# Fitting a nanobody to a single-stranded DNA-binding protein

A phenylalanine in a short helical stretch, beside a run of largely hydrophobic strand residues, is the landmark of this site. The target is the single-stranded DNA-binding protein of Fructobacillus fructosus, possibly just one domain of it.

Target sequence: MINRVVLTGRLTKDVEVRYTQSGVAVGSFNLAVQRPFKDANGERESDFINAVIWRKAAENFANFTGKGALVAIEGRLQTRN

Starting nanobody: QVKLEESGGGLVQAGRSLRLSCAASEHTFRIYQMGWFRQAPGKERESVAVINLLEGSTSYADSVKGRFTISRDNAKKTLYLQMNSLKPEDTAVYYCAAFYLGGGIFFSWGQGTQVTVSS

Predicted starting complex, target first:
Amino acid sequence: MINRVVLTGRLTKDVEVRYTQSGVAVGSFNLAVQRPFKDANGERESDFINAVIWRKAAENFANFTGKGALVAIEGRLQTRN
Amino acid sequence: QVKLEESGGGLVQAGRSLRLSCAASEHTFRIYQMGWFRQAPGKERESVAVINLLEGSTSYADSVKGRFTISRDNAKKTLYLQMNSLKPEDTAVYYCAAFYLGGGIFFSWGQGTQVTVSS
Repeated sequence: MINRVVLTGRLTKDVEVRYTQSGVAVGSFNLAVQRPFKDANGERESDFINAVIWRKAAENFANFTGKGALVAIEGRLQTRN
Repeated sequence: QVKLEESGGGLVQAGRSLRLSCAASEHTFRIYQMGWFRQAPGKERESVAVINLLEGSTSYADSVKGRFTISRDNAKKTLYLQMNSLKPEDTAVYYCAAFYLGGGIFFSWGQGTQVTVSS
């Protein structure tokens, strides 16, 4: 089954890195994704997407980026309760 | 995976200049951010300069502002670091890094190139 998300957006804050009991790095972040069109006031609204990145990529992502950084991500859509 | 290969390091007298180069191998991956990091003996690796290829912006560590310039030749897919007015405190192994997409979010380091600045 196809499940792929590719986004470009800005980090709303620094990536938060935590570690599981087994030592696996987990990075949490929020991405502001600007909509492709303007509203009636000439302004572009943003969608705010929560994302999770794992393991070494999480540590590298956090170290390479910061609040306000423009980034691109590629992954899969997942729901959570 | 993107392979990164640094060159241009060496021994140089304080006050002189060096230019580091980083060649990136290319396949189907899209590099969207690159940077230079350095690690001095006994210290943690630190960011030196970053270029964002999505918007063309650059940022620098305070300790190198006004002395170092990051740039990229898109045709040659080569990243540069022009290091002017070198100080002994700039002595470190310098690493090229790339952040890229290719079925996920990926990050690669080069092997590093030694820069030694003598008094």

Numbering is sequential along each chain, with no antibody scheme. All structures and binding effects here are computed rather than measured, so they may be mistaken. Each step changes the binder and is compared with the parent, the best design up to that point.

## The binder's CDR loops

The first step combines Y32F in CDR1 with G103R and F107K in CDR3, and from what the model says, it likely diminishes binding. Neither the starting design nor the variant can be placed reliably on the target, so there are no contacts to explain this or to single out one change.

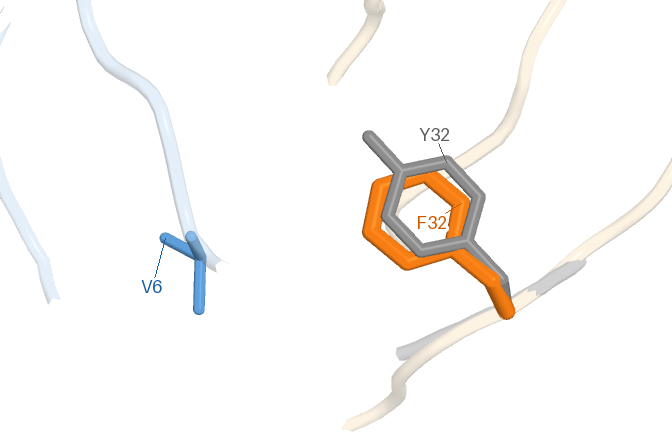
Y32F near the target's V6, with the old binder overlaid on the new pose, the old side chain gray, the new one orange and target residues blue. Throughout, dashed lines are the polar contacts of just the one model drawn; some don't hold up in repeat predictions, and the text doesn't count them.

Following L54F in CDR2, the complex is predicted to be less stable. An aromatic ring replaces a smaller branched side chain, but with both poses uncertain, I can't say whether bulk is the cause.

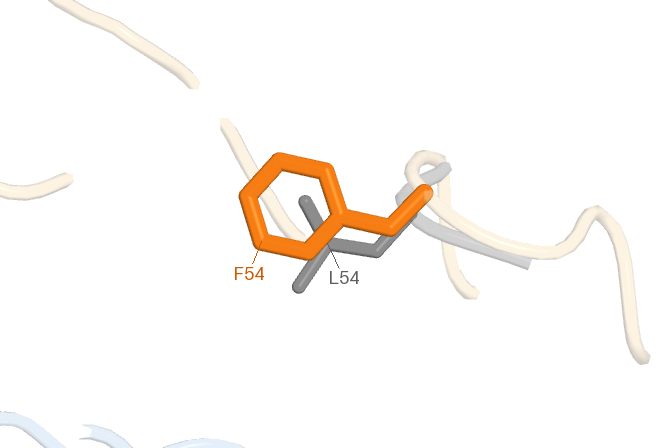
L54F, with the old binder overlaid on the new pose and no target residue close enough to draw.

It would seem that F107N leaves predicted affinity lower. CDR3 trades a large hydrophobic ring for a small polar amide. That may remove useful surface, though again there is no dependable pose to check.

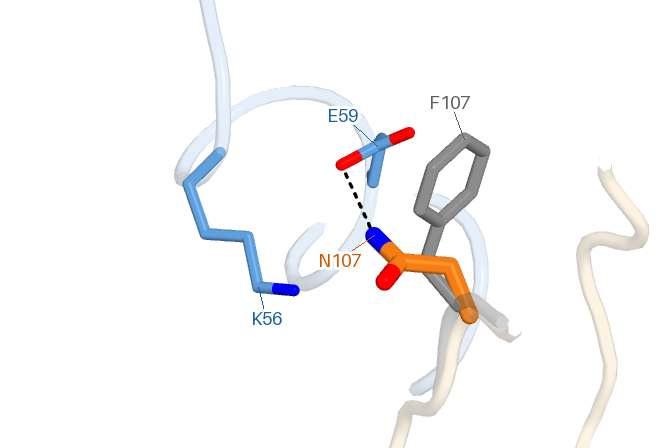
F107N near the target's K56 and E59, with the old binder overlaid on the new pose.

Our calculations indicate that E55R disfavors complex formation. It reverses a charge in CDR2, and the binder's placement remains too uncertain to assign contacts. The starting sequence is still the parent.

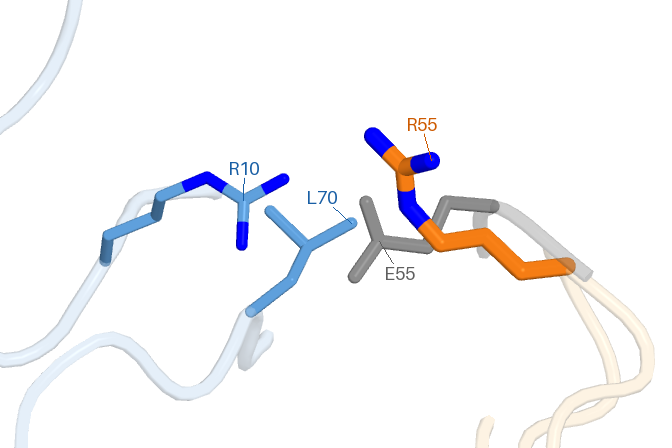
E55R with the target's R10 and L70.

## The target's helical face

From what the model says, M34I in CDR1 likely enhances binding. A credible pose now appears, in which I34 only grazes the target's F64. So little contact hardly explains the gain; perhaps the stiffer, beta-branched residue helps set the loop's shape. I34 is carried forward.

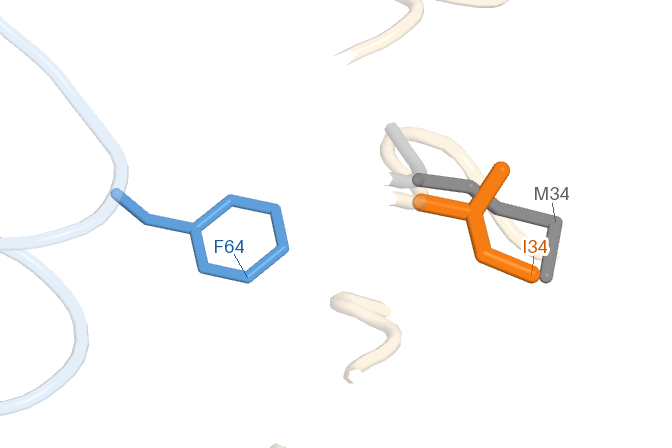
M34I with the target's F64.

Following Y32S, I34R and F107R together, the modelled complex is much less stable. In the parent, Y32 rests on the target's A72, I34 brushes F64, and F107 lies across the helix at A57, N60, F61 and F64. The variant has no reliable pose. Polar and charged groups plausibly suit this greasy surface poorly, but the three effects can't be separated.

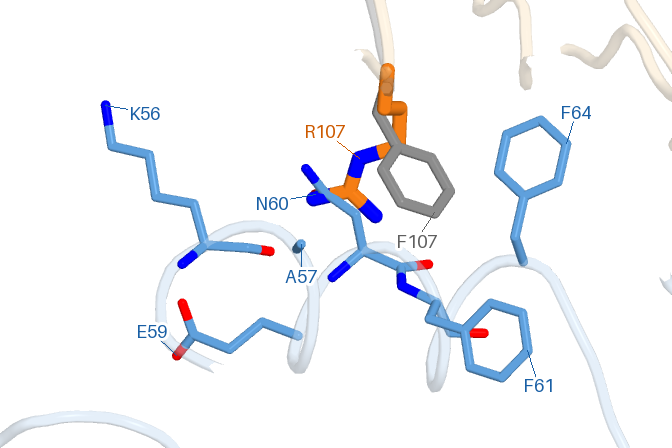
F107R on the earlier design's pose, with target residues including A57, N60, F61 and F64.

It would seem that Q33M, V50L and G102D, one in each CDR, leave predicted affinity higher. Q33 already meets the target's F64, and M33 keeps that contact while reaching T65. Position 50 sits against F64 as either valine or leucine, and position 102 only skims the target's E74 before and after. More hydrophobic surface around F64 is a reasonable explanation, although no change is tested alone. All three join the parent.

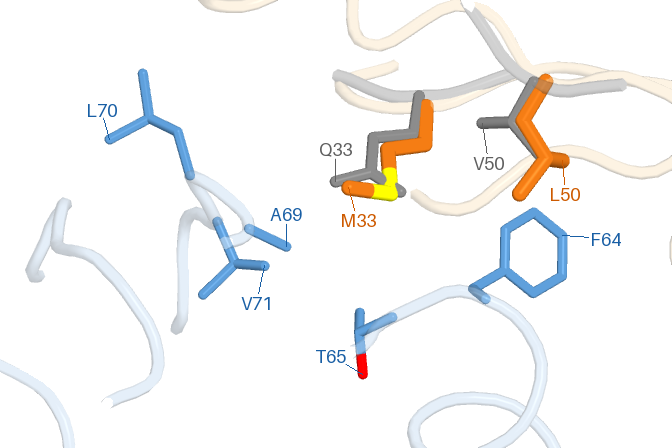
Q33M and V50L with the target's F64, T65, A69, L70 and V71.

## CDR3 between helix and strands

Our calculations indicate that I105A strongly disfavors complex formation. The parent's I105 nestles against the target's strand residues I53 and I73, and with alanine the pose becomes uncertain. A methyl group is probably too short to fill the space against those two isoleucines.

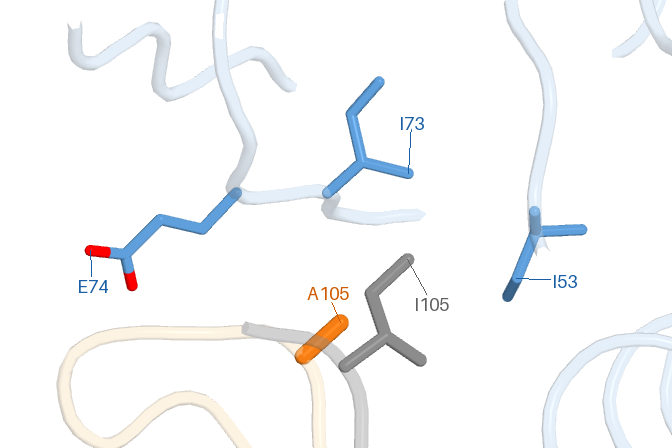
I105A with the target's I53, I73 and E74.

From what the model says, L101I likely diminishes binding. Both residues lie along the target's A72, I73 and E74, so the contacts alone don't explain the loss. Isoleucine branches closer to the backbone, which may make for a poorer fit. The parent keeps L101.

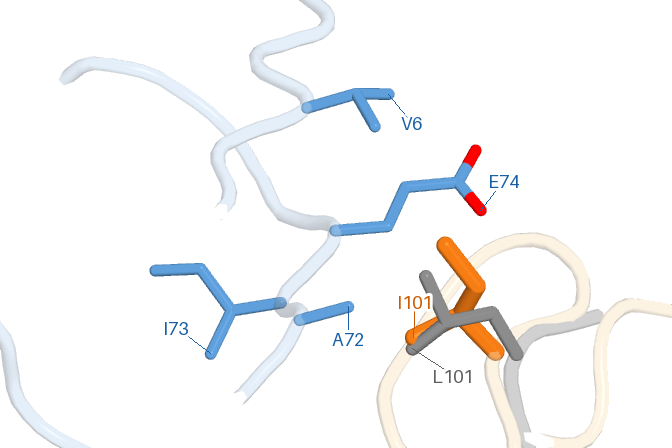
L101I with the target's V6, A72, I73 and E74.

Following F107P, the complex is predicted to be far less stable. The ring that covers the target's A57, N60, F61 and F64 is gone, and so is any trustworthy pose. Proline also restricts the backbone, but asparagine, lysine and arginine all appear in poorer variants too, so the missing aromatic surface is the likelier common thread.

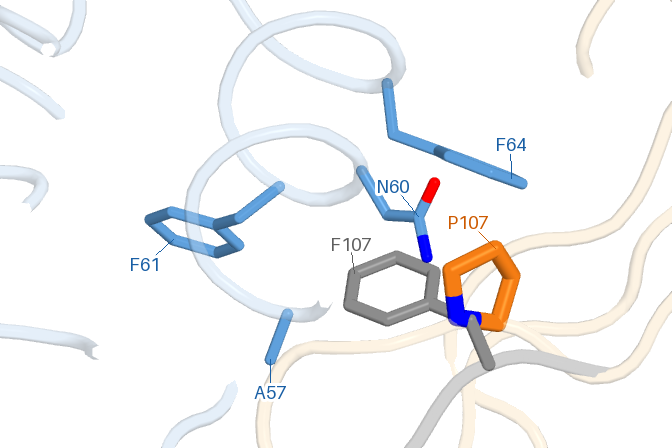
F107P on the earlier design's pose, with the target's A57, N60, F61 and F64.

It would seem that F99Y leaves predicted affinity much higher. The ring stays against the target's F61 and F64, while the tyrosine adds a hydrogen bond to the backbone of A72. The only chemical difference is a hydroxyl, which suggests that it finds a polar partner at little cost to the packing. Y99 is carried forward.

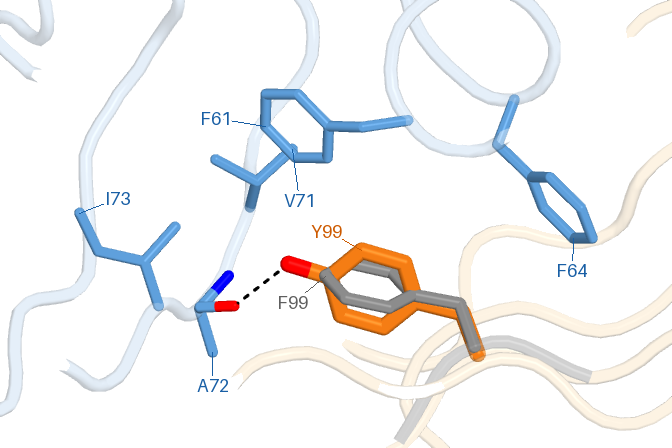
F99Y with the target's F61, F64, V71, A72 and I73.

Our calculations indicate that G103H is roughly neutral toward complex formation. Glycine and histidine both hydrogen-bond to the target's E74 through their backbone, which may be why the side chain matters little here. The binder's G104 gains a backbone hydrogen bond to E74 as well, without a clear benefit, and G103 stays.

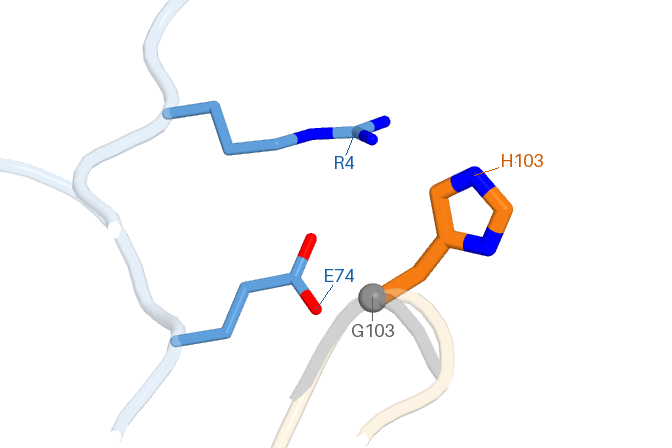
G103H with the target's R4 and E74.

## Along the target's L70 to E74 strand

From what the model says, E55D in CDR2 likely enhances binding. E55 forms a salt bridge with the target's R10 and leans on L70, whereas the shorter D55 keeps only the L70 contact. The contacts don't account for the gain, and an exposed salt bridge can be worth less than it looks. D55 joins the parent.

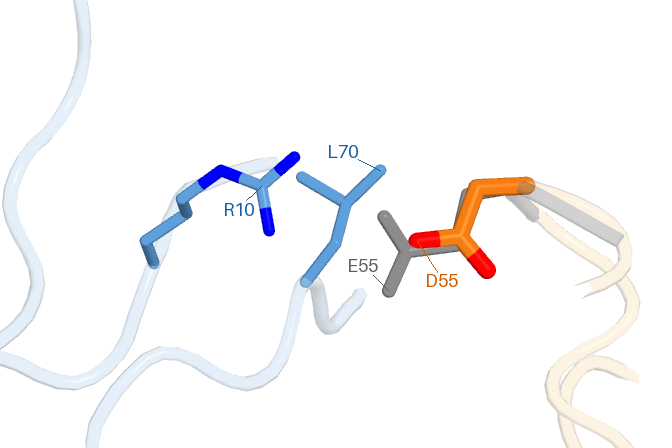
E55D with the target's R10 and L70.

Following L101F, the modelled complex is far less stable. Leucine fits along the target's A72, I73 and E74, but phenylalanine makes only glancing contact with E74. The binder's G103 also loses its hydrogen bond to E74, and I105 loses the target's I53 and F61. A new salt bridge from D55 to the target's R10 and a hydrogen bond from W109 to its N60 don't compensate. The ring probably fits badly and displaces the neighboring part of CDR3.

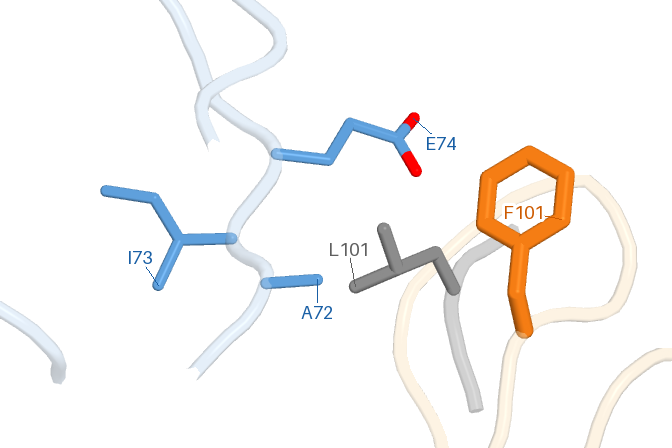
L101F with the target's A72, I73 and E74.

It would seem that Y32R leaves predicted affinity far lower. Y32 in CDR1 covers the target's A72, and with arginine no convincing pose remains. A flexible, charged side chain is presumably a poor cover for that small nonpolar spot. The earlier phenylalanine and serine changes also appear in poorer variants, though only alongside other changes.

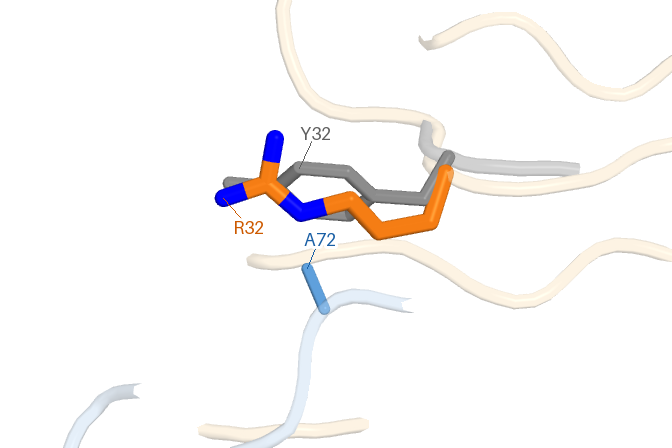
Y32R on the earlier design's pose, with the target's A72.

Our calculations indicate that L54V is about neutral toward complex formation. L54 touches the target's L70, V71 and A72, while valine reaches only L70 and V71. The A72 contact therefore seems dispensable at this position. With no clear gain, L54 stays.

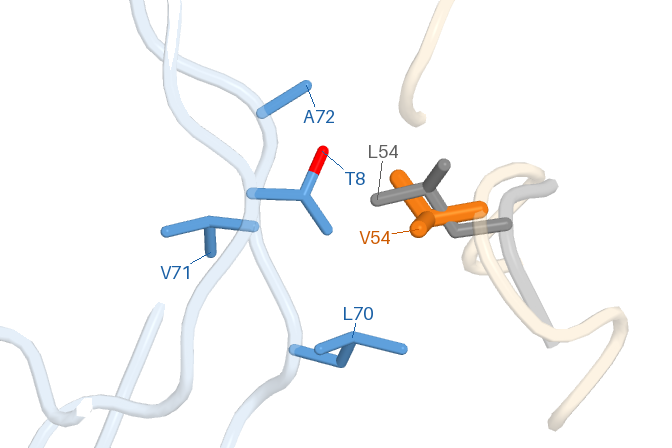
L54V with the target's T8, L70, V71 and A72.

## What this target wants

The best design carries Q33M, M34I, V50L, E55D, F99Y and G102D. It is predicted to bind far better than the start, and its interface is modelled with confidence.

Final nanobody: QVKLEESGGGLVQAGRSLRLSCAASEHTFRIYMIGWFRQAPGKERESVALINLLDGSTSYADSVKGRFTISRDNAKKTLYLQMNSLKPEDTAVYYCAAYYLDGGIFFSWGQGTQVTVSS

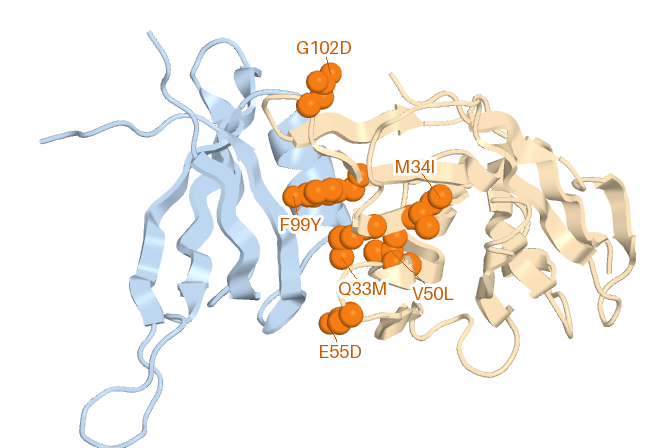
The whole final complex, with the target pale blue, the binder pale orange and side chains that differ from the start as orange spheres.

The predictions favor a hydrophobic collar around the target's F64, supplied by the binder's M33, L50, A97, Y99 and F107 together with framework residues F37 and W109. Position 107 appears to need a broad aromatic ring across the helix, and tyrosine at 99 is preferred to phenylalanine, probably because it also hydrogen-bonds to the target's backbone. Isoleucine is favored over methionine at 34, despite little direct contact.

Along the strands, the model favors the binder's I105 against the target's I53 and I73, L101 along A72 to E74, and Y32 over A72. Backbone hydrogen bonds complete the fit, from N52 to the target's L70 backbone and from the backbone of G103 to E74. Binder position 54 accepts leucine or valine, 103 accepts glycine or histidine, and 55 does best with aspartate among the residues tried.

The predictions argue against shrinking 105 to alanine, swapping leucine at 101 for isoleucine or phenylalanine, and replacing the rings at 32 or 107 with polar or charged residues, or with proline at 107. They also give no reason to chase a salt bridge to the target's R10 at the expense of close hydrophobic fit.